User: The target is UPF0122 protein GX720_03685, from Eubacteriales.

Target sequence: MSKRSEHAPEPSHTDICLWLDYYGELLSERQRGVLSLYYNEDWSLSEIADETGLSRQGVHDQIRRGTARLSELEEALALSARDRQIEKLILRALDREEADDREALRLCLSELLASIRPGTEENEHKRMIHGLI

Starting nanobody, numbered sequentially along the chain: QVQLQESGGGLVQAGGSLRLSCAASGSTDGIDNMGWYRQAPGKEREFVATINAFGSTKYADSVKGRFTISRDNAKNTVYLQMNSLKPEDTAVYYCAVAVETGRRTRSGPTYWGQGTQVTVSS

Backbone model:
């Protein structure tokens, strides 16, 4: 399935800030710095240009490319989406523990465990050992 | 100078949808945030949604999941798709843009549209 046949929602400001936390070290130092000033510190393009010695258009280009790169990394690695899902399940589990609903709690914890395991890693290892591949 | 031209307001039944548009013209090179604010009778103007020049969005909690902001940079136009409308969404909706000349969090919108009425009947 081509990625161009599906359109992701526009990323939120909070998403970009989170993705800088997850992926910022995968960007160039200049690009990371420019994105942080713009998204975390709310500097204008002109202020960033003055600080960095880039032209205003150069700053604009760095932000555009850096934002696109962060989106590509999140699409490929999904670290923030995975952590968000884990947090959601943990909060649900805490709510069900507060309600003293043991069956609902156990189901939630099972779902949480399933969400963080890679699935059949053990089974794939066994298949290789037993010569299935 | 930036001129803003809004369209798309009107009367709609609860649960319905409307799409607002706002085209910016004039000295548009400095526009960063484009967004929507609203003011109900007897209340202060409140933030609804913004989108920056790079596509990143912010929404008020009261509209998140129901409203979608989008932007066409080639046309300097911002849109607000409003779904699952409720009577409490009734307000005058204002298009606003921020021209980047200072800290964005301190400057707020620089230019405002005239507003367009959205009325949601129960």

Expert: All the structures and outcomes here are computed predictions of the interface, not measurements.

User: What does F54H, in the binder's CDR2, do?

Expert: It comes out far behind the starting design in the prediction. F54 packs against the target's Y38, L45, H60, I63 and R64, all on helices, while the H54 variant has no reliable pose. Histidine is smaller and more polar, so it probably fills this largely nonpolar patch less well. The start remains the incumbent.

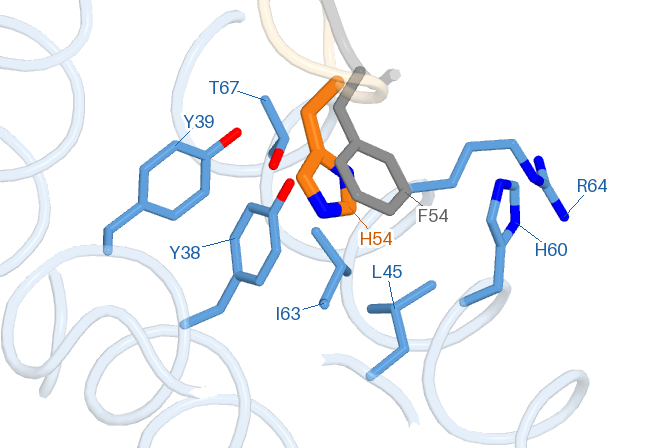
F54H overlaid on the earlier pose near target Y38, L45, H60, I63 and R64, with the old side chain gray, the new one orange and target residues blue. Only one of the repeated predictions is pictured each time, with dashes for its possible hydrogen bonds; only those that persist from model to model count as bonds in the text.

User: And R104F, in CDR3?

Expert: This replacement falls behind. R104 forms a salt bridge with D42 in a target loop, and with F104 the complex cannot be placed with confidence. An uncharged ring cannot pair with a carboxylate, which may explain the setback.

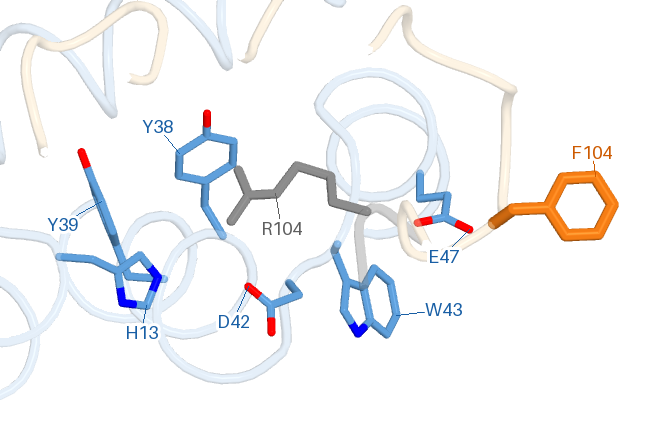
R104F overlaid on the earlier pose, with target D42, W43 and E47.

User: How does D29R in CDR1 fare?

Expert: The prediction puts it far behind. D29 only grazes the target's R56, and the R29 variant finds no dependable pose. Reversing the charge near an arginine could cause repulsion, though so faint a contact hardly explains so large a drop.

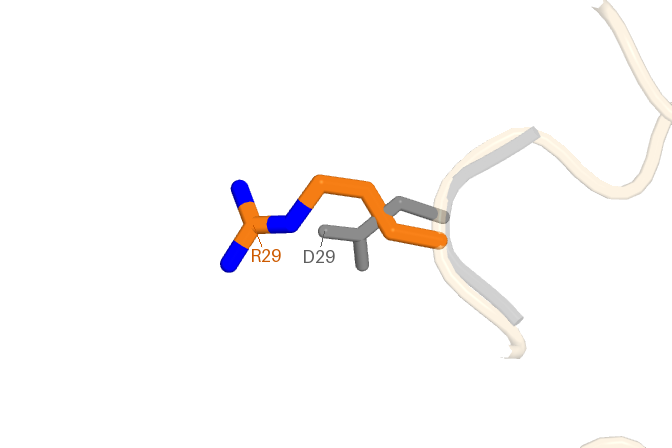
D29R overlaid on the earlier pose, with no target residue close enough to draw.

User: What about P109Y, in CDR3?

Expert: It comes out behind. P109 makes no consistent contact with the target, and the pose with Y109 is uncertain, so the contacts offer no explanation. Proline restricts the backbone and may help hold CDR3 in shape.

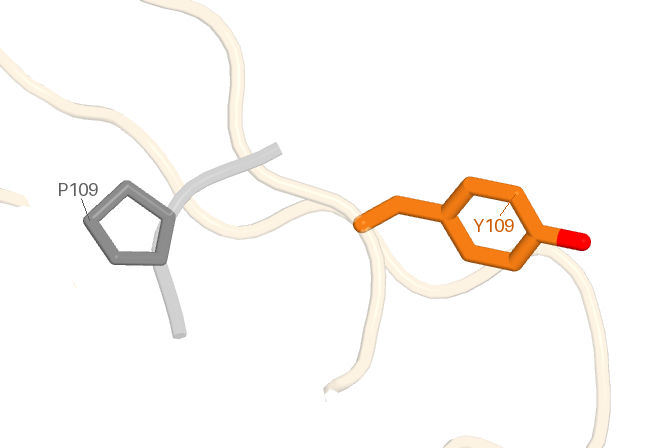
P109Y overlaid on the earlier pose, with no target residue within drawing range.

User: What happens with E100R, also in CDR3?

Expert: That lands far behind the incumbent. E100 hydrogen bonds to the target's S44 and S46 and to the backbone of L45 and S46, packs against S44 and L45, and forms a salt bridge with R56. No convincing pose emerges for R100. Arginine probably fails because it puts a positive hydrogen bond donor where a negative acceptor fits.

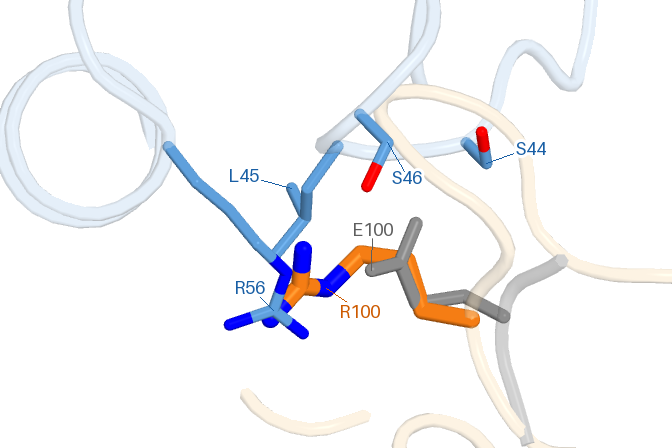
E100R overlaid on the earlier pose, with target S44, L45, S46 and R56.

User: The next step is G30E, in CDR1. What comes of it?

Expert: It comes out level. G30 only brushes the target's R56, whereas E30 forms a salt bridge with it, and the binder's R103 gains a backbone hydrogen bond to target S44. An exposed charge pair may barely repay the water it displaces. The replacement is not kept.

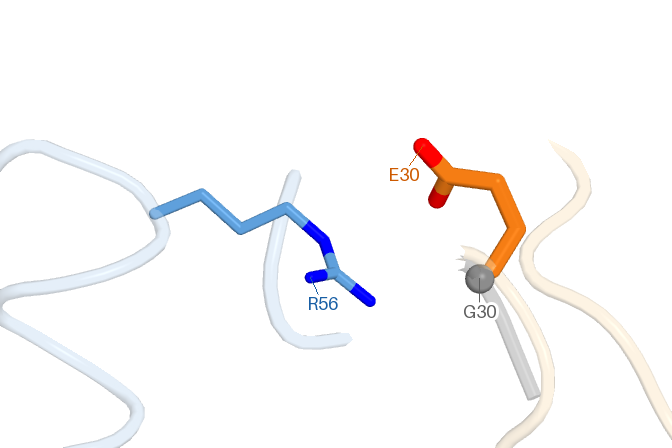
G30E beside target R56.

User: And S56D, in CDR2?

Expert: The prediction places it behind. The binder's S56 hydrogen bonds to the target's Y39 and packs against it, while D56 leaves the pose in doubt. Aspartate brings a charge and ordinarily cannot donate a side-chain hydrogen bond, and either could be a drawback here.

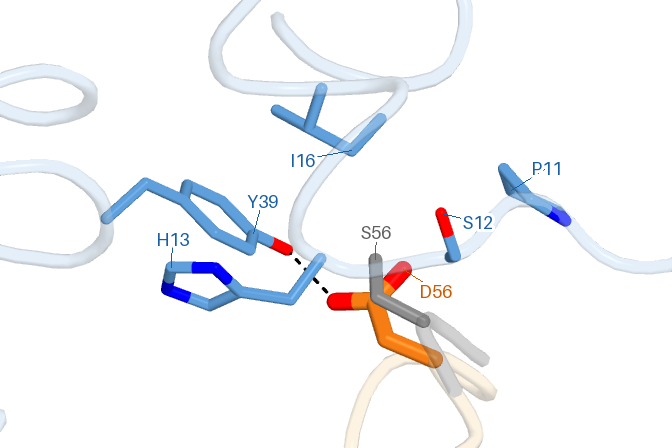
S56D among target P11, S12, H13, I16 and Y39.

User: Does I51L in CDR2 change anything?

Expert: Yes, it comes out behind. I51 has only a glancing contact with the target's E10, and the L51 variant is not reliably positioned. That contact explains little, but moving the side chain's branch point may disturb the packing that supports CDR2.

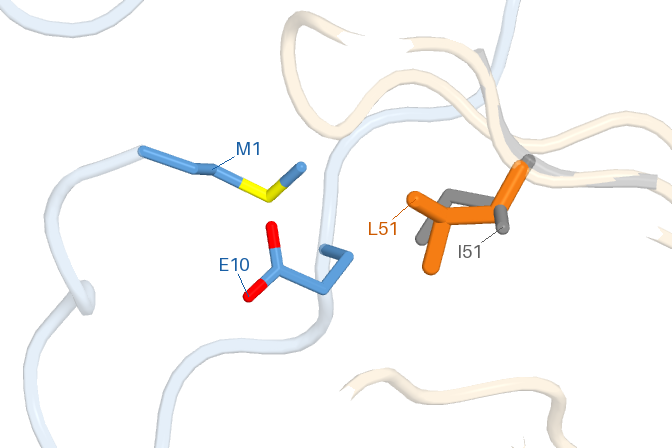
I51L with target M1 and E10.

User: How about F54W?

Expert: Tryptophan finishes far behind. The fit of F54 against the target's Y38, L45, H60, I63 and R64 gives way to an uncertain pose. Since histidine also fares badly, the patch seems to need phenylalanine's size and nonpolar character, and just any aromatic ring will not do.

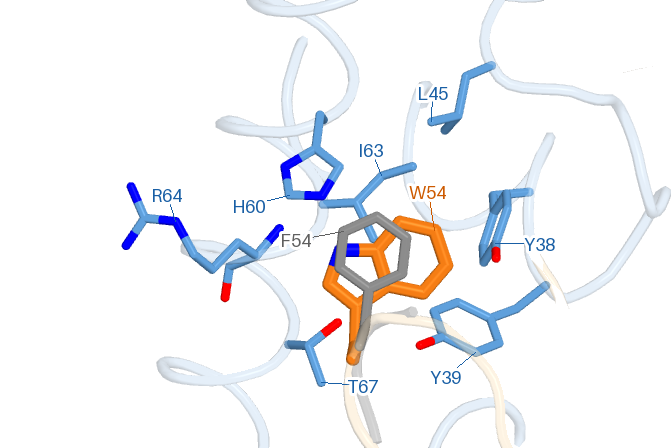
F54W overlaid on the earlier pose, with target Y38, L45, H60, I63 and R64.

User: What does S56G do?

Expert: It trails far behind in the prediction. Glycine removes the side chain that bonds to and rests on the target's Y39, and no trustworthy pose results. The lost contact, a more flexible CDR2, or both could be responsible.

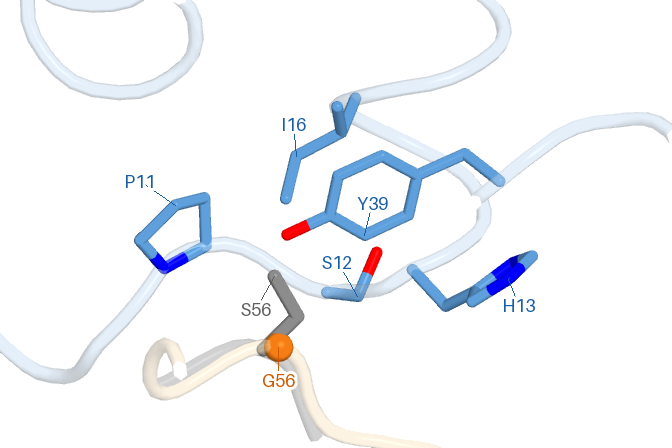
S56G with target P11, S12, H13, I16 and Y39.

User: And its neighbor, G55N?

Expert: This one is about even with the incumbent. G55 lies at the edge of contact with the target's E10 and P11, and N55 packs against E10. The added contact brings no clear benefit, so the starting design stays.

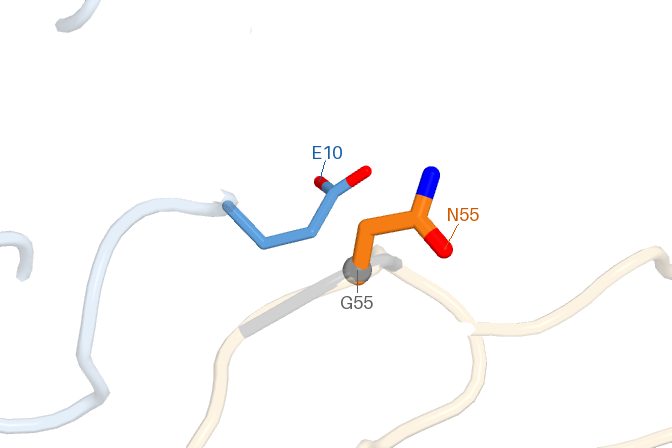
G55N next to target E10.

User: How does S56N compare?

Expert: It comes out ahead and becomes the incumbent. N56 keeps serine's hydrogen bond and packing with the target's Y39 and adds a hydrogen bond to the backbone of P11. Its neutral amide can both donate and accept, which probably lets it link the target's helix and loop in a way aspartate and glycine cannot. The gain comes despite two lost hydrogen bonds, from the binder's T57 backbone to target P11 and from its E100 to target S44.

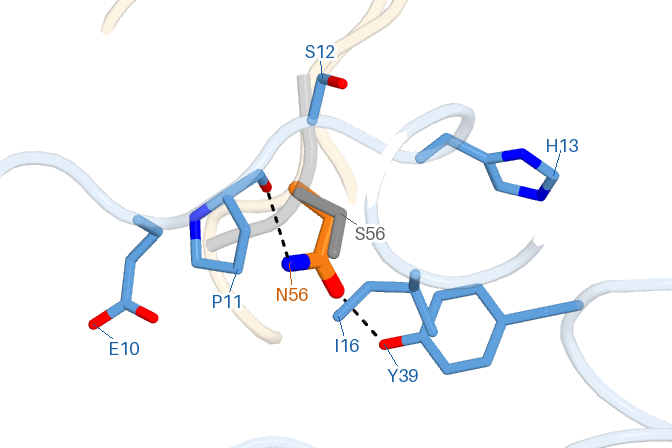
S56N amid target E10, P11, S12, H13, I16 and Y39.

User: With N56 in place, what does T57P in CDR2 do?

Expert: The prediction has it level, so it is not carried forward. Like T57, P57 makes a backbone-to-backbone hydrogen bond with the target's H13, and it adds packing on S12. Elsewhere, the binder's E100 stops packing on target R56, and its R106 loses a salt bridge with target D42. These changes may cancel out.

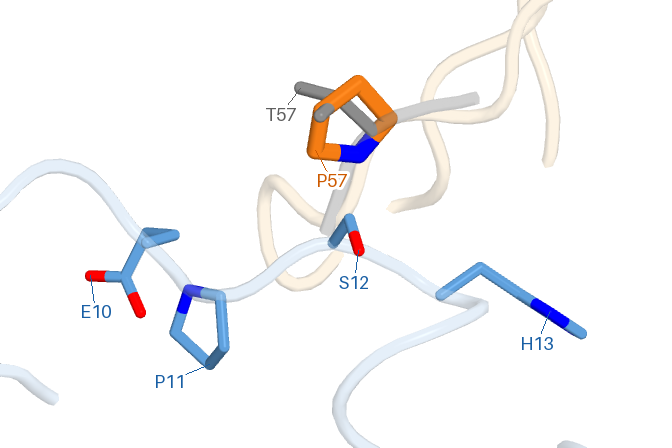
T57P alongside target E10, P11, S12 and H13.

User: What about A53M, in the same loop?

Expert: Methionine comes out ahead, and the incumbent now carries M53 and N56. A53 has no stable contact with the target, but M53 reaches the target's L45 and packs against it. A long, flexible, nonpolar side chain suits a leucine surface, and that seems to outweigh the binder's E100 losing its packing on target R56.

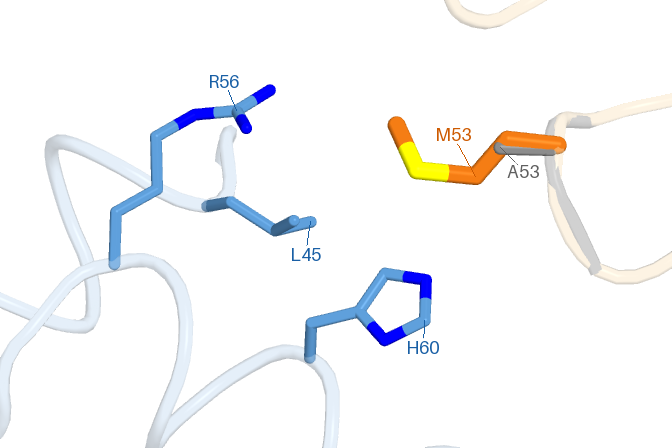
A53M near target L45, R56 and H60.

User: And N56Q on that design?

Expert: It slips behind the incumbent. Q56 still hydrogen bonds to and packs on the target's Y39, but lacks the bond N56 makes to the P11 backbone. The binder's E100 gains a hydrogen bond to the backbone of target L45, which does not make up the difference. One extra methylene probably leaves the amide badly placed to serve both partners, so N56 stays.

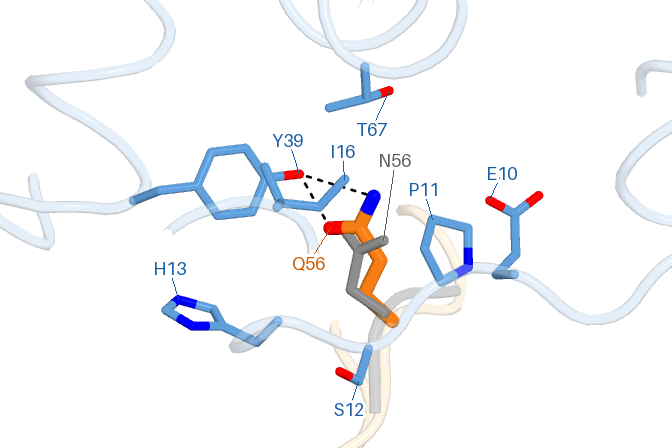
N56Q with target P11, H13, I16 and Y39.

User: What comes of T105N, in CDR3?

Expert: The prediction shows no real change, and T105 is retained. Threonine skims the target's E41, D42 and E47, and asparagine skims only D42, while the binder's R106 loses its salt bridge with D42. Position 105 appears peripheral, at least for these two small polar residues.

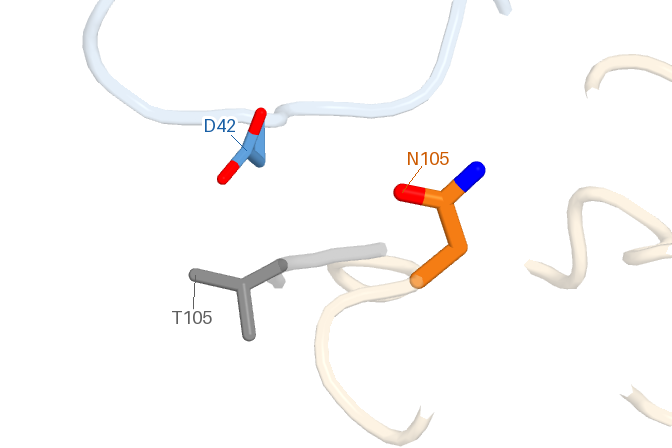
T105N near target D42, with the old binder laid onto the new pose.

User: How does T57W fare?

Expert: It comes out ahead and takes over as the incumbent. W57 keeps the backbone-to-backbone hydrogen bond that T57 makes with the target's H13, packs on P11 and S12, and hydrogen bonds to the backbone of E10. The indole offers both a broad face and an NH donor. Proline also reaches S12 without an overall gain, so the advantage plausibly comes from the added contacts with P11 and E10.

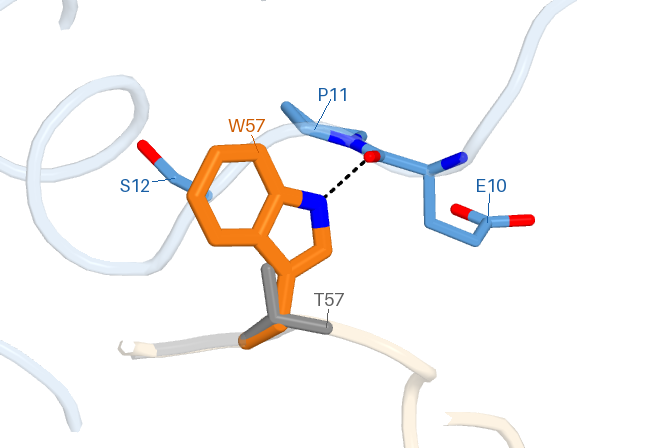
T57W with target E10, P11 and S12.

User: Which design is best overall?

Expert: The one carrying A53M, S56N and T57W, all in CDR2. It comes out far ahead of the start in the prediction, and its modelled interface is confident.

Final sequence: QVQLQESGGGLVQAGGSLRLSCAASGSTDGIDNMGWYRQAPGKEREFVATINMFGNWKYADSVKGRFTISRDNAKNTVYLQMNSLKPEDTAVYYCAVAVETGRRTRSGPTYWGQGTQVTVSS

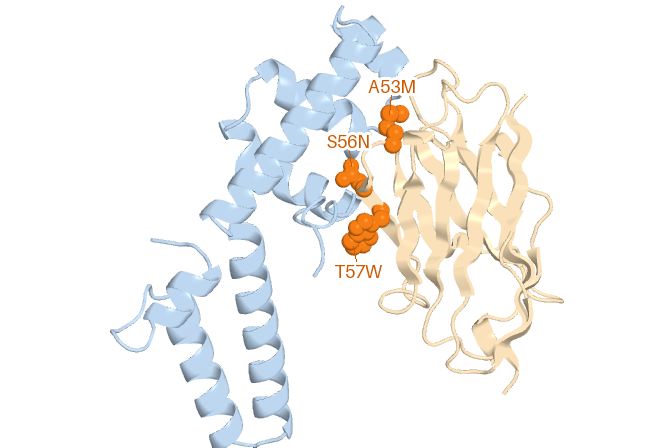
The whole final complex, with the target pale blue, the binder pale orange and the side chains that differ from the start as orange spheres.

User: So what does this target want from a binder?

Expert: The predictions favor a CDR2 that combines nonpolar packing with well-placed hydrogen bonds. Phenylalanine at 54 sits against the target's Y38, H60, I63 and R64, and a long nonpolar side chain such as methionine at 53 covers L45. Position 56 does best with a short neutral amide linking the target's Y39 and P11 backbone. At 57, a large ring with a donor suits the target's loop from E10 to S12.

In CDR3, they favor an acid at 100, facing the target's S46 and R56, and arginine at 104. In the final model, the binder's R104 packs on target W43 and makes a backbone hydrogen bond to E47, while its R106 pairs with target D42. The binder's D32, N52 and R106 also hydrogen bond to target Y38, though no step tests those positions.

The predictions argue against arginine at binder positions 29 and 100, histidine or tryptophan at 54, aspartate, glycine or glutamine at 56, and phenylalanine at 104. They also favor keeping I51 and P109, although these have little or no contact with the target. Extra contacts at the rim, as from the binder's E30 or N55, bring no clear predicted gain.